# Side-chain swaps in a minibinder against a DUF4143 protein

Target sequence: MDTQTNTAADSLAEILHALRGIRAPIQQGEYDLHDLVRAALVESGIPCAHEVPLAPRCRIDLVCPGGIGIEIKRGQPDRKRIVMQLTRYAACGQISSLILVTERTVAVPNRIHGKPISCVCLNRLWGIAL

Starting binder sequence: GPPSYSPYFNPSNMSPAFLAAADILFDPEGKSVEEQLKELRKKVKGEVPGKKLSKRELRIFLRALERKARRNGITENDRRLIEAIREILNQ

This is the structural model for those sequences.
């Protein structure tokens, strides 16, 4: 009998592993970053809801099992606005932790409302500075 | 030194048919399993515009559904989707 049980911490680790395994597209053409993240999660067998309303005027890009929210940002968005957005998400009871997926590094707190914030920087994973 | 490393997921293998099937299987948005199966079969048969789903892509989805079932416990919907994909792969 398999005694493995899925916890919120186990779910977060699995989701981060899937996201950190995404490889750069060989073609330099345009890609939809939301589709890329969704495809990677699907391939790992992680079902996520997309475009999830958490509260009035408060929509997050993805919510995965365990209450793990994912927000995806292209380019170099304003740090202050990202932190405000993450703070609104972290205030919502449906969310246990948050992952911020960006193309470029953005410094955000590692906790908001006691909930962990993890970052995945795709350009760093892909070595685009090369 | 070693020439490369093994990526976990390679986006260059992604196709429009793969993304459409991912939506059908993992984000049904109120669709019944019957509706999901009808749409999946159309993608396999090429009855809609675009490239057909390959057997390789179907094997990826089968493994993904099996991982989901191991993680969350198998649902009746999961069972029906897995069985349908296995049936298609055996043709």

The target is a DUF4143 domain-containing protein from Eubacteriales, possibly just one domain of it. The site centres on a target helix bearing charged Asp35, Arg38 and Glu43 alongside nonpolar Ala39 and Val42. Nearby lie the target's Glu14 and its loops containing Pro25 and Pro47.

The 91-residue minibinder meets this surface with its opening loop and its first and third helices. Each trial alters the parent, meaning the best design so far, and is compared with it. All structures and binding effects here are predicted by computer, not measured in a laboratory.

## Trial 1

Problem: What happens when the binder has Ser12 swapped to Tyr and Asp23 to Thr?

Solution: The variant is a far poorer predicted binder, and the parent stays. Ser12, in the opening loop, rests against target Ile26, while Asp23, in the first helix, forms a salt bridge with target Arg38. The variant cannot be placed reliably on the target. Losing the negative charge may matter, but the swaps are not tested separately.

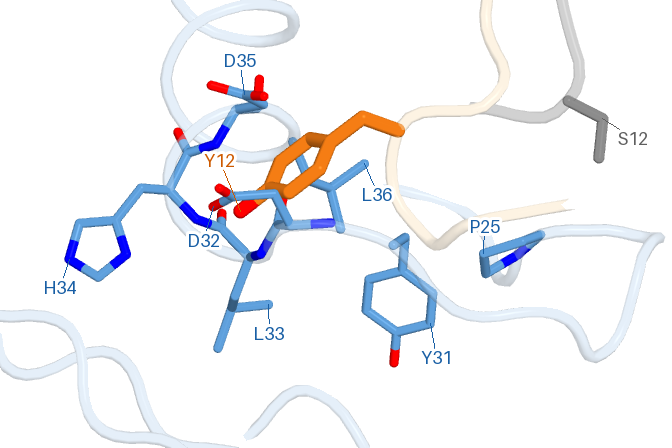
Ser12 to Tyr overlaid on the parent's pose, with the old side chain gray, the new one orange and target residues, including Pro25, Tyr31 and Asp35, blue. In every panel, a dashed line is a polar contact in that particular model; only those that persist from model to model count as bonds in the text.

## Trial 2

Problem: How does Asn13 to Pro, in the binder's opening loop, fare?

Solution: It is predicted to diminish binding and is dropped. Asn13 has no steady target contact and the variant's placement is uncertain, so contacts do not explain the result. Proline restricts the backbone and may disturb the loop's shape.

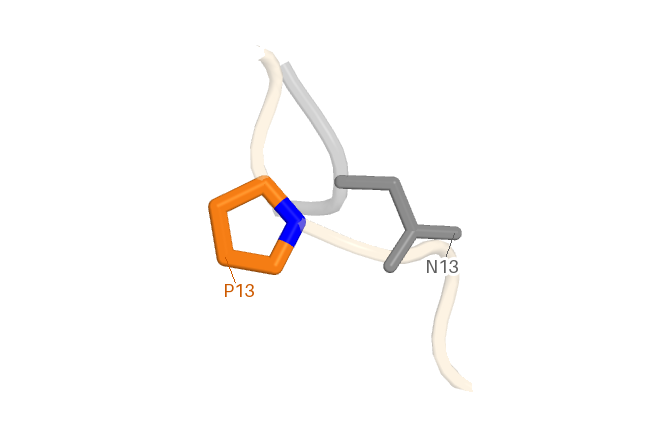
Asn13 to Pro on the parent's pose, with no target residue close enough to draw.

## Trial 3

Problem: What comes of pairing Asp23 to Leu with Phe61 to Val in the binder?

Solution: The pair is far inferior by the score and is discarded. In the parent, Asp23 pairs with target Arg38, and Phe61, in the third helix, lies against target Val42. No dependable complex emerges for the variant. Leucine cannot form a salt bridge and valine has a short reach, so either swap could contribute.

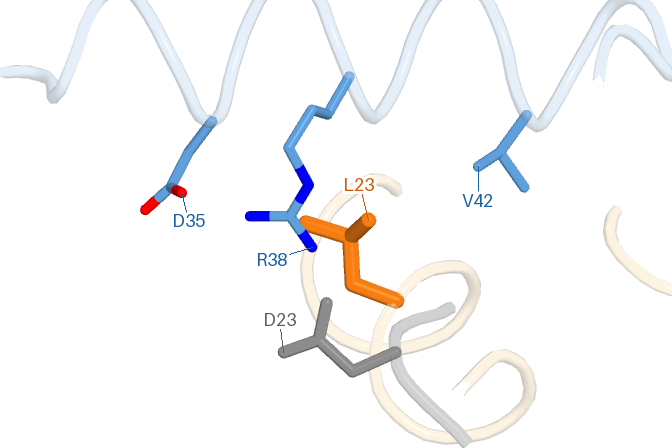
Asp23 to Leu on the parent's pose, near target Asp35, Arg38 and Val42.

## Trial 4

Problem: What does swapping the binder's Asp23 to Arg do?

Solution: It is predicted to diminish binding greatly, so Asp23 stays. The variant has no trustworthy pose, but in the parent's arrangement its positive charge would face the positive target Arg38. Designs with Thr, Leu and Arg here all fare badly, suggesting that the salt bridge matters, though only this trial isolates the position.

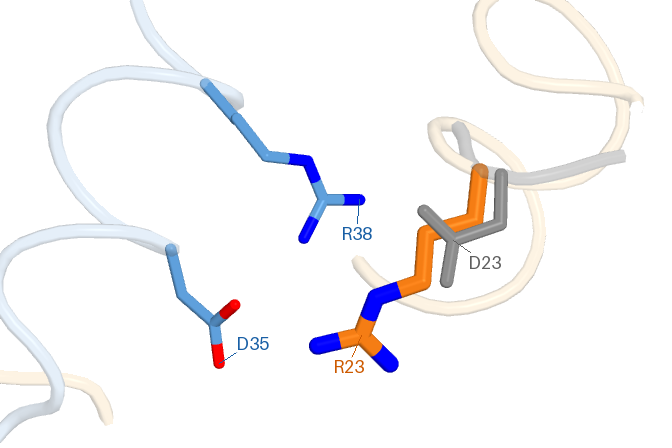
Asp23 to Arg on the parent's pose, beside target Asp35 and Arg38.

## Trial 5

Problem: How does the binder's first helix respond to Phe26 to Trp?

Solution: The result is a poorer predicted binder and is set aside. Phe26 sits against target Val42 and Pro47, a nonpolar patch suited to a phenyl ring. Tryptophan may be too bulky there, although the variant's placement is too uncertain to confirm this.

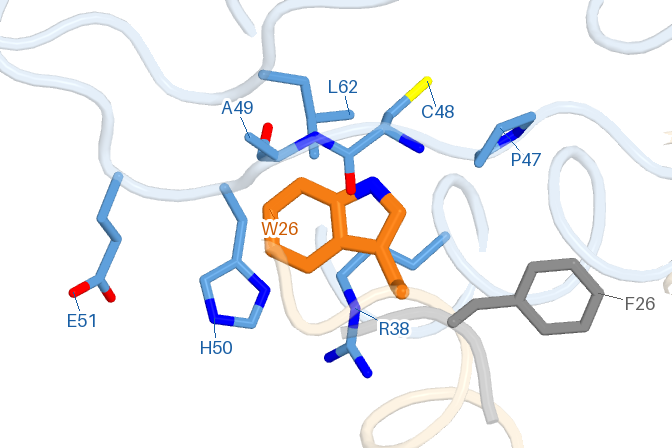
Phe26 to Trp on the parent's pose, near target Arg38, Pro47 and His50.

## Trial 6

Problem: What follows from Ile60 to Val and Phe61 to Leu in the binder's third helix?

Solution: This design is superior by the score and becomes the parent. Val60 keeps the contact with target Glu43, while Leu61 only grazes target Val42, where Phe61 made fuller contact. The binder shifts, bringing its Ser12 against target Pro25 and its Leu19 against target Arg38. Binder Tyr8 leaves target Gly21, and binder Phe9 loses its contact with target Ile22 and its backbone hydrogen bond to target Arg23. Smaller side chains may let the helices settle differently, but neither swap can take the credit alone.

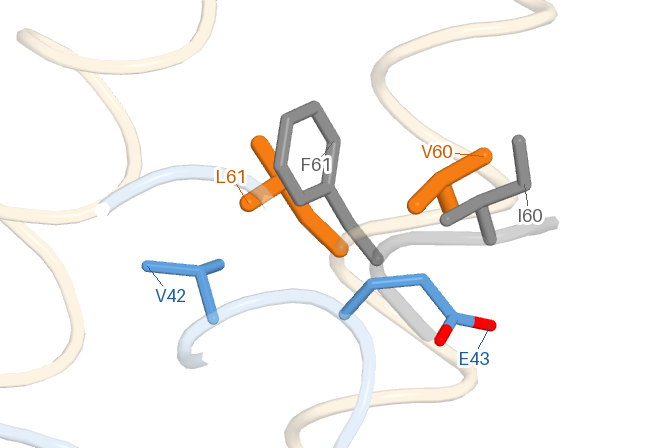
Ile60 to Val and Phe61 to Leu, with target Val42 and Glu43.

## Trial 7

Problem: What is the effect of Phe18 to Leu in the binder's first helix?

Solution: It makes a much poorer predicted binder, and Phe18 is retained. The ring covers target Ala39 and Val42, whereas the leucine variant finds no reliable placement. These small nonpolar residues probably need the reach and broad face of phenylalanine.

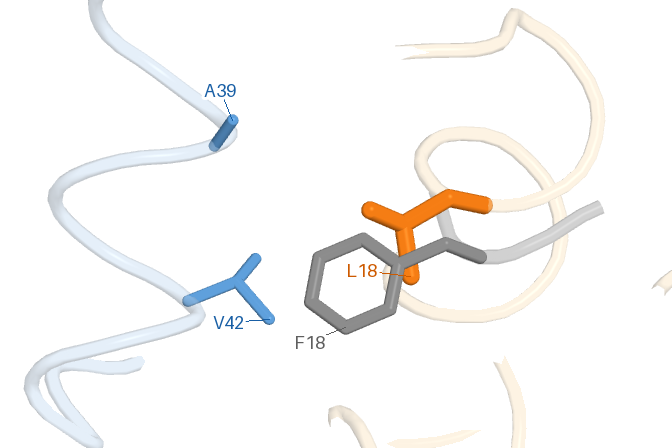
Phe18 to Leu, with target Ala39 and Val42.

## Trial 8

Problem: How does Phe9 to Tyr, in the binder's opening loop, turn out?

Solution: It is inferior by the score and is not kept. Phe9 nestles against target Ala39, Ala40 and Glu43, but Tyr9 merely brushes target Arg23 and Pro25. The pose shifts, and the binder's Pro11, Ser12 and Met14 lose contact with target Leu36, Pro25 and Ala39, respectively. The added hydroxyl may be hard to accommodate against the alanines.

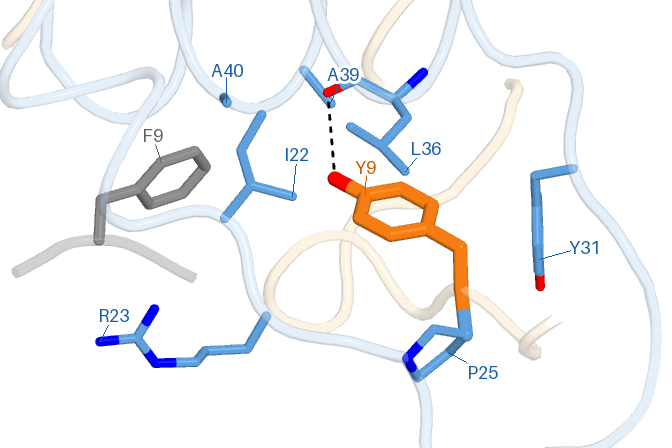
Phe9 to Tyr with the parent overlaid on the new pose, near target Arg23, Pro25, Ala39 and Ala40.

## Trial 9

Problem: What if the binder's Leu61 is swapped to Trp?

Solution: The swap is predicted to diminish binding sharply, so Leu61 remains. Leucine touches target Val42 lightly, and no credible pose appears with tryptophan. Crowding by the large ring is a plausible cause, though the result with valine in trial 3 cautions against assuming that smaller is always better.

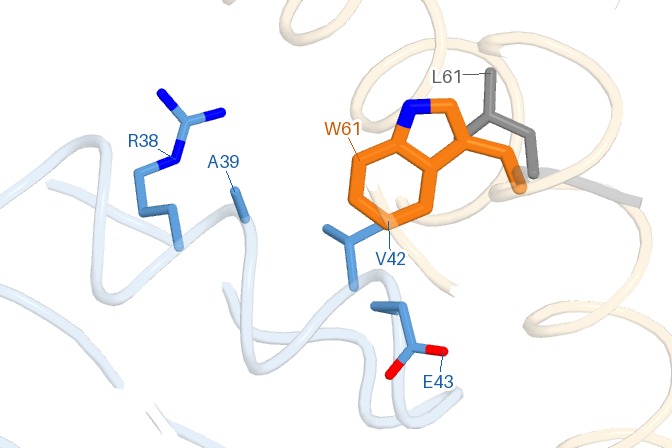
Leu61 to Trp on the parent's pose, near target Arg38, Ala39, Val42 and Glu43.

## Trial 10

Problem: What does Ala64 to Gly do in the binder's third helix?

Solution: It is predicted to boost binding and is carried forward. Ala64 presses on target Val42 and Glu43, while Gly64 skims both and also target Gly45. Glycine usually costs a helix some stability, but removing the methyl group may ease a tight approach to the target.

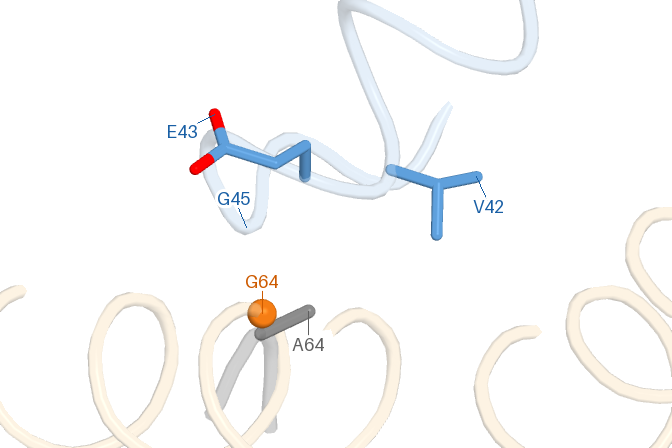
Ala64 to Gly, with target Val42, Glu43 and Gly45.

## Trial 11

Problem: How do the binder swaps Ser4 to Leu and Arg63 to Tyr fare together?

Solution: They give a poorer predicted binder, and neither is kept. In the opening loop, Ser4 has no steady contact, while Leu4 grazes target Arg23. In the third helix, Tyr63 leans on target Glu43 more fully than Arg63 does, but binder Arg67 loses its hydrogen bond to that glutamate's backbone. This loss, or removing a positive charge near the acid, may outweigh the added packing, though neither swap is isolated.

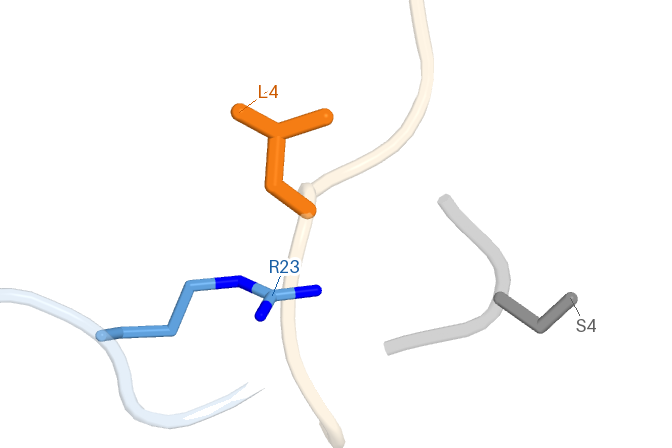
Ser4 to Leu with the parent overlaid on the new pose, beside target Arg23.

## Trial 12

Problem: What comes of Arg86 to Lys in the binder's fourth helix?

Solution: The variant is about level by the score, and the parent stays. Neither side chain contacts the target steadily and both are positive, which probably explains why so little changes.

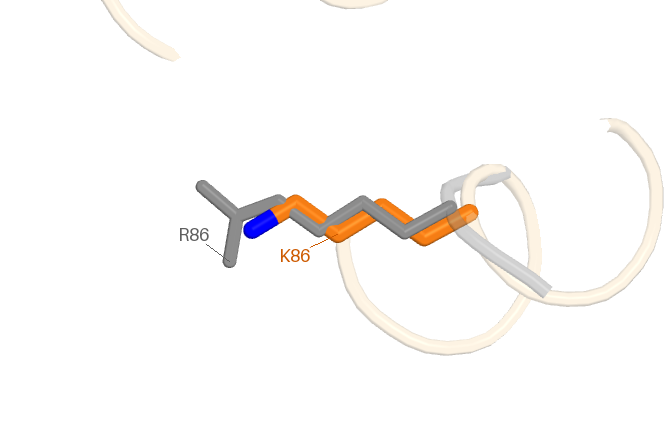
Arg86 to Lys, with no target residue near enough to show.

## Trial 13

Problem: How does the binder's third helix respond to Lys68 to Arg?

Solution: The swap is predicted to diminish binding and is dropped. Lys68 lies against target Gly45 and Pro47, whereas Arg68 keeps only a faint touch on Gly45. Binder Phe26 also trades target Pro47 for Val42. With the charge unchanged, poorer coverage of this target loop is a likely cause.

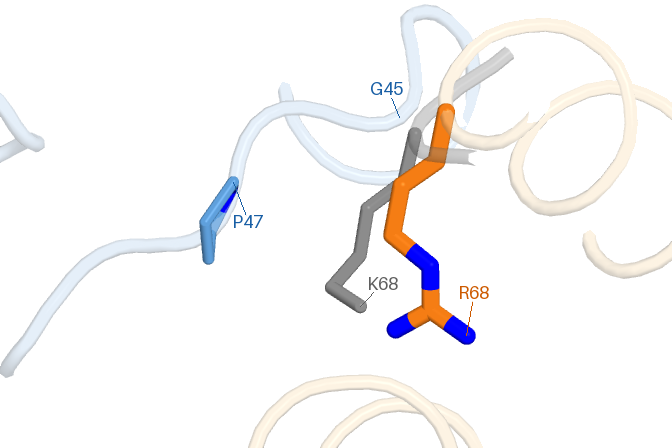
Lys68 to Arg, with target Gly45 and Pro47.

## Trial 14

Problem: What happens with Leu19 to Phe in the binder's first helix?

Solution: The variant is a better predicted binder and takes over as parent. Phe19 keeps leucine's contacts with target Asp35 and Arg38 and extends to target Ala39. Elsewhere, binder Arg63 settles against target Glu43. The broader ring probably covers this stretch of helix more completely.

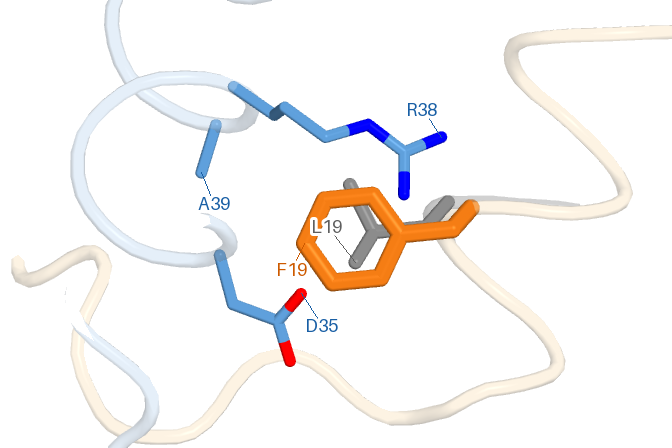
Leu19 to Phe, with target Asp35, Arg38 and Ala39.

## Trial 15

Problem: What results from combining Phe19 to Leu and Arg67 to Glu in the binder?

Solution: The combination is far inferior by the score and is discarded. Leu19 gives up target Ala39. In the third helix, Arg67 contacts target Glu43 and Ser44, forming a salt bridge with Glu43 and a hydrogen bond to its backbone. Glu67 keeps only the Ser44 contact, and binder Phe9 also loses target Glu43. Repulsion between the glutamates probably adds to the cost of undoing trial 14, though Glu67 is not tested alone.

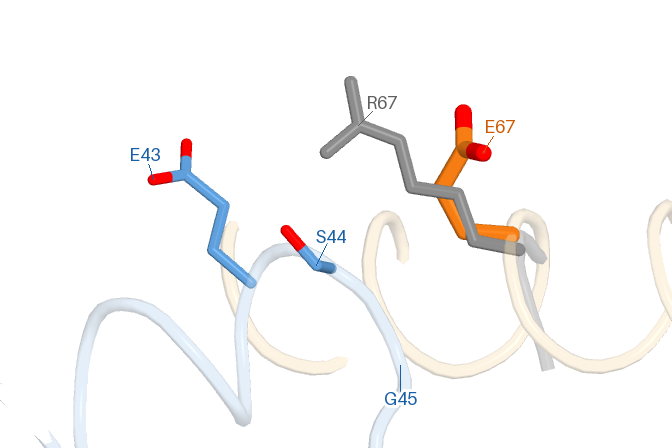
Arg67 to Glu, with target Glu43, Ser44 and Gly45.

## Trial 16

Problem: How does the binder fare with Val44 to Ala and Lys68 to Tyr?

Solution: Together they are predicted to boost binding, and both enter the parent. Binder position 44, in the second helix, has no steady target contact before or after. Lys68 by now rests only on target Gly45, while Tyr68 covers target Pro47 as well. Aromatic rings often sit well against proline, which could explain the gain, but a contribution from Ala44 cannot be excluded.

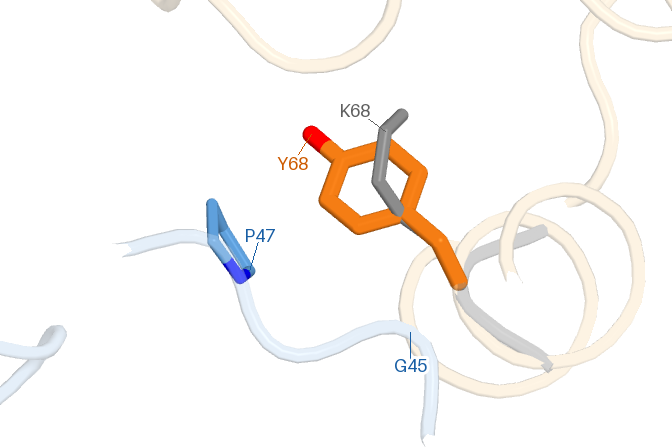
Lys68 to Tyr, with target Gly45 and Pro47.

## Trial 17

Problem: What is the effect of Ser4 to Asn with Leu61 to Ile in the binder?

Solution: The design is a far poorer predicted binder, so the parent stands. The binder adopts a different pose. Asn4 brushes target Pro56, where Ser4 has no steady partner, and Ile61 lies on target Pro47 in place of leucine's light touch on target Val42. Isoleucine, like valine, branches near the backbone and may fit this position badly, but each is tried only alongside another swap.

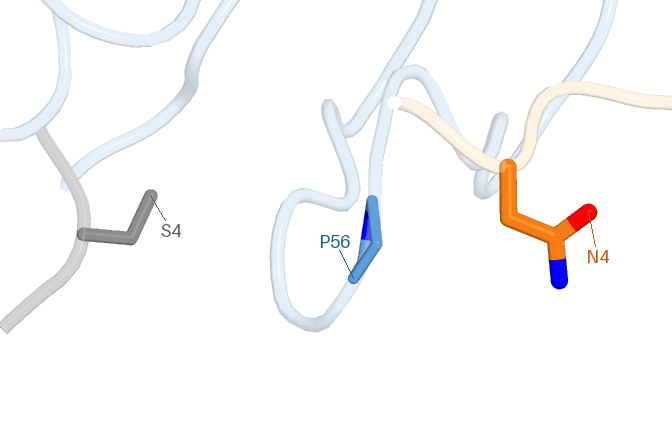
Ser4 to Asn with the parent overlaid on the new pose, beside target Pro56.

## The resulting design

The best design comes from trial 16 and is a far better predicted binder than the start, with a confidently modelled interface. It carries Leu19 to Phe, Val44 to Ala, Ile60 to Val, Phe61 to Leu, Ala64 to Gly and Lys68 to Tyr.

Final binder sequence: GPPSYSPYFNPSNMSPAFFAAADILFDPEGKSVEEQLKELRKKAKGEVPGKKLSKRELRVLLRGLERYARRNGITENDRRLIEAIREILNQ

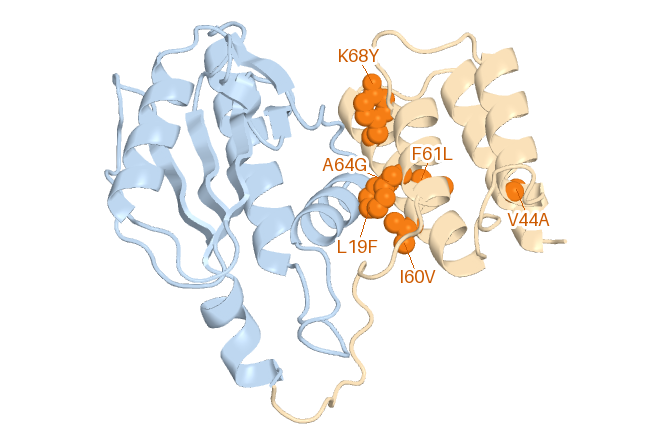
The whole final complex, with the target pale blue, the binder pale orange and side chains that differ from the start as orange spheres.

## What does this target want from a binder?

The predictions favor aromatic cover over the target's helix and the loop after it. Binder Phe18, Phe19 and the small Ala22 together cover target Asp35, Arg38, Ala39 and Val42, while binder Phe26 and Tyr68 lie on target Gly45 and Pro47.

They also favor positive side chains facing target Glu43 and Glu14, which form salt bridges with binder Arg63 and Arg71, respectively. Binder Arg67 and Arg71 add hydrogen bonds to the target backbone from Glu43 to Gly45. Where the binder's third helix passes target Val42 and Glu43, the preferred set is compact: Val60, Leu61 and Gly64.

Binder Asp23 and Phe9 are worth keeping, since every design replacing them is a poorer predicted binder, although neither is among the final model's main contacts. Elsewhere in the binder, the predictions argue against Trp at 26 or 61, Leu at 18, Pro at 13 and Arg at 68. Less certainly, because the evidence comes from paired swaps, they disfavor an acid at 67 and Val or Ile at 61.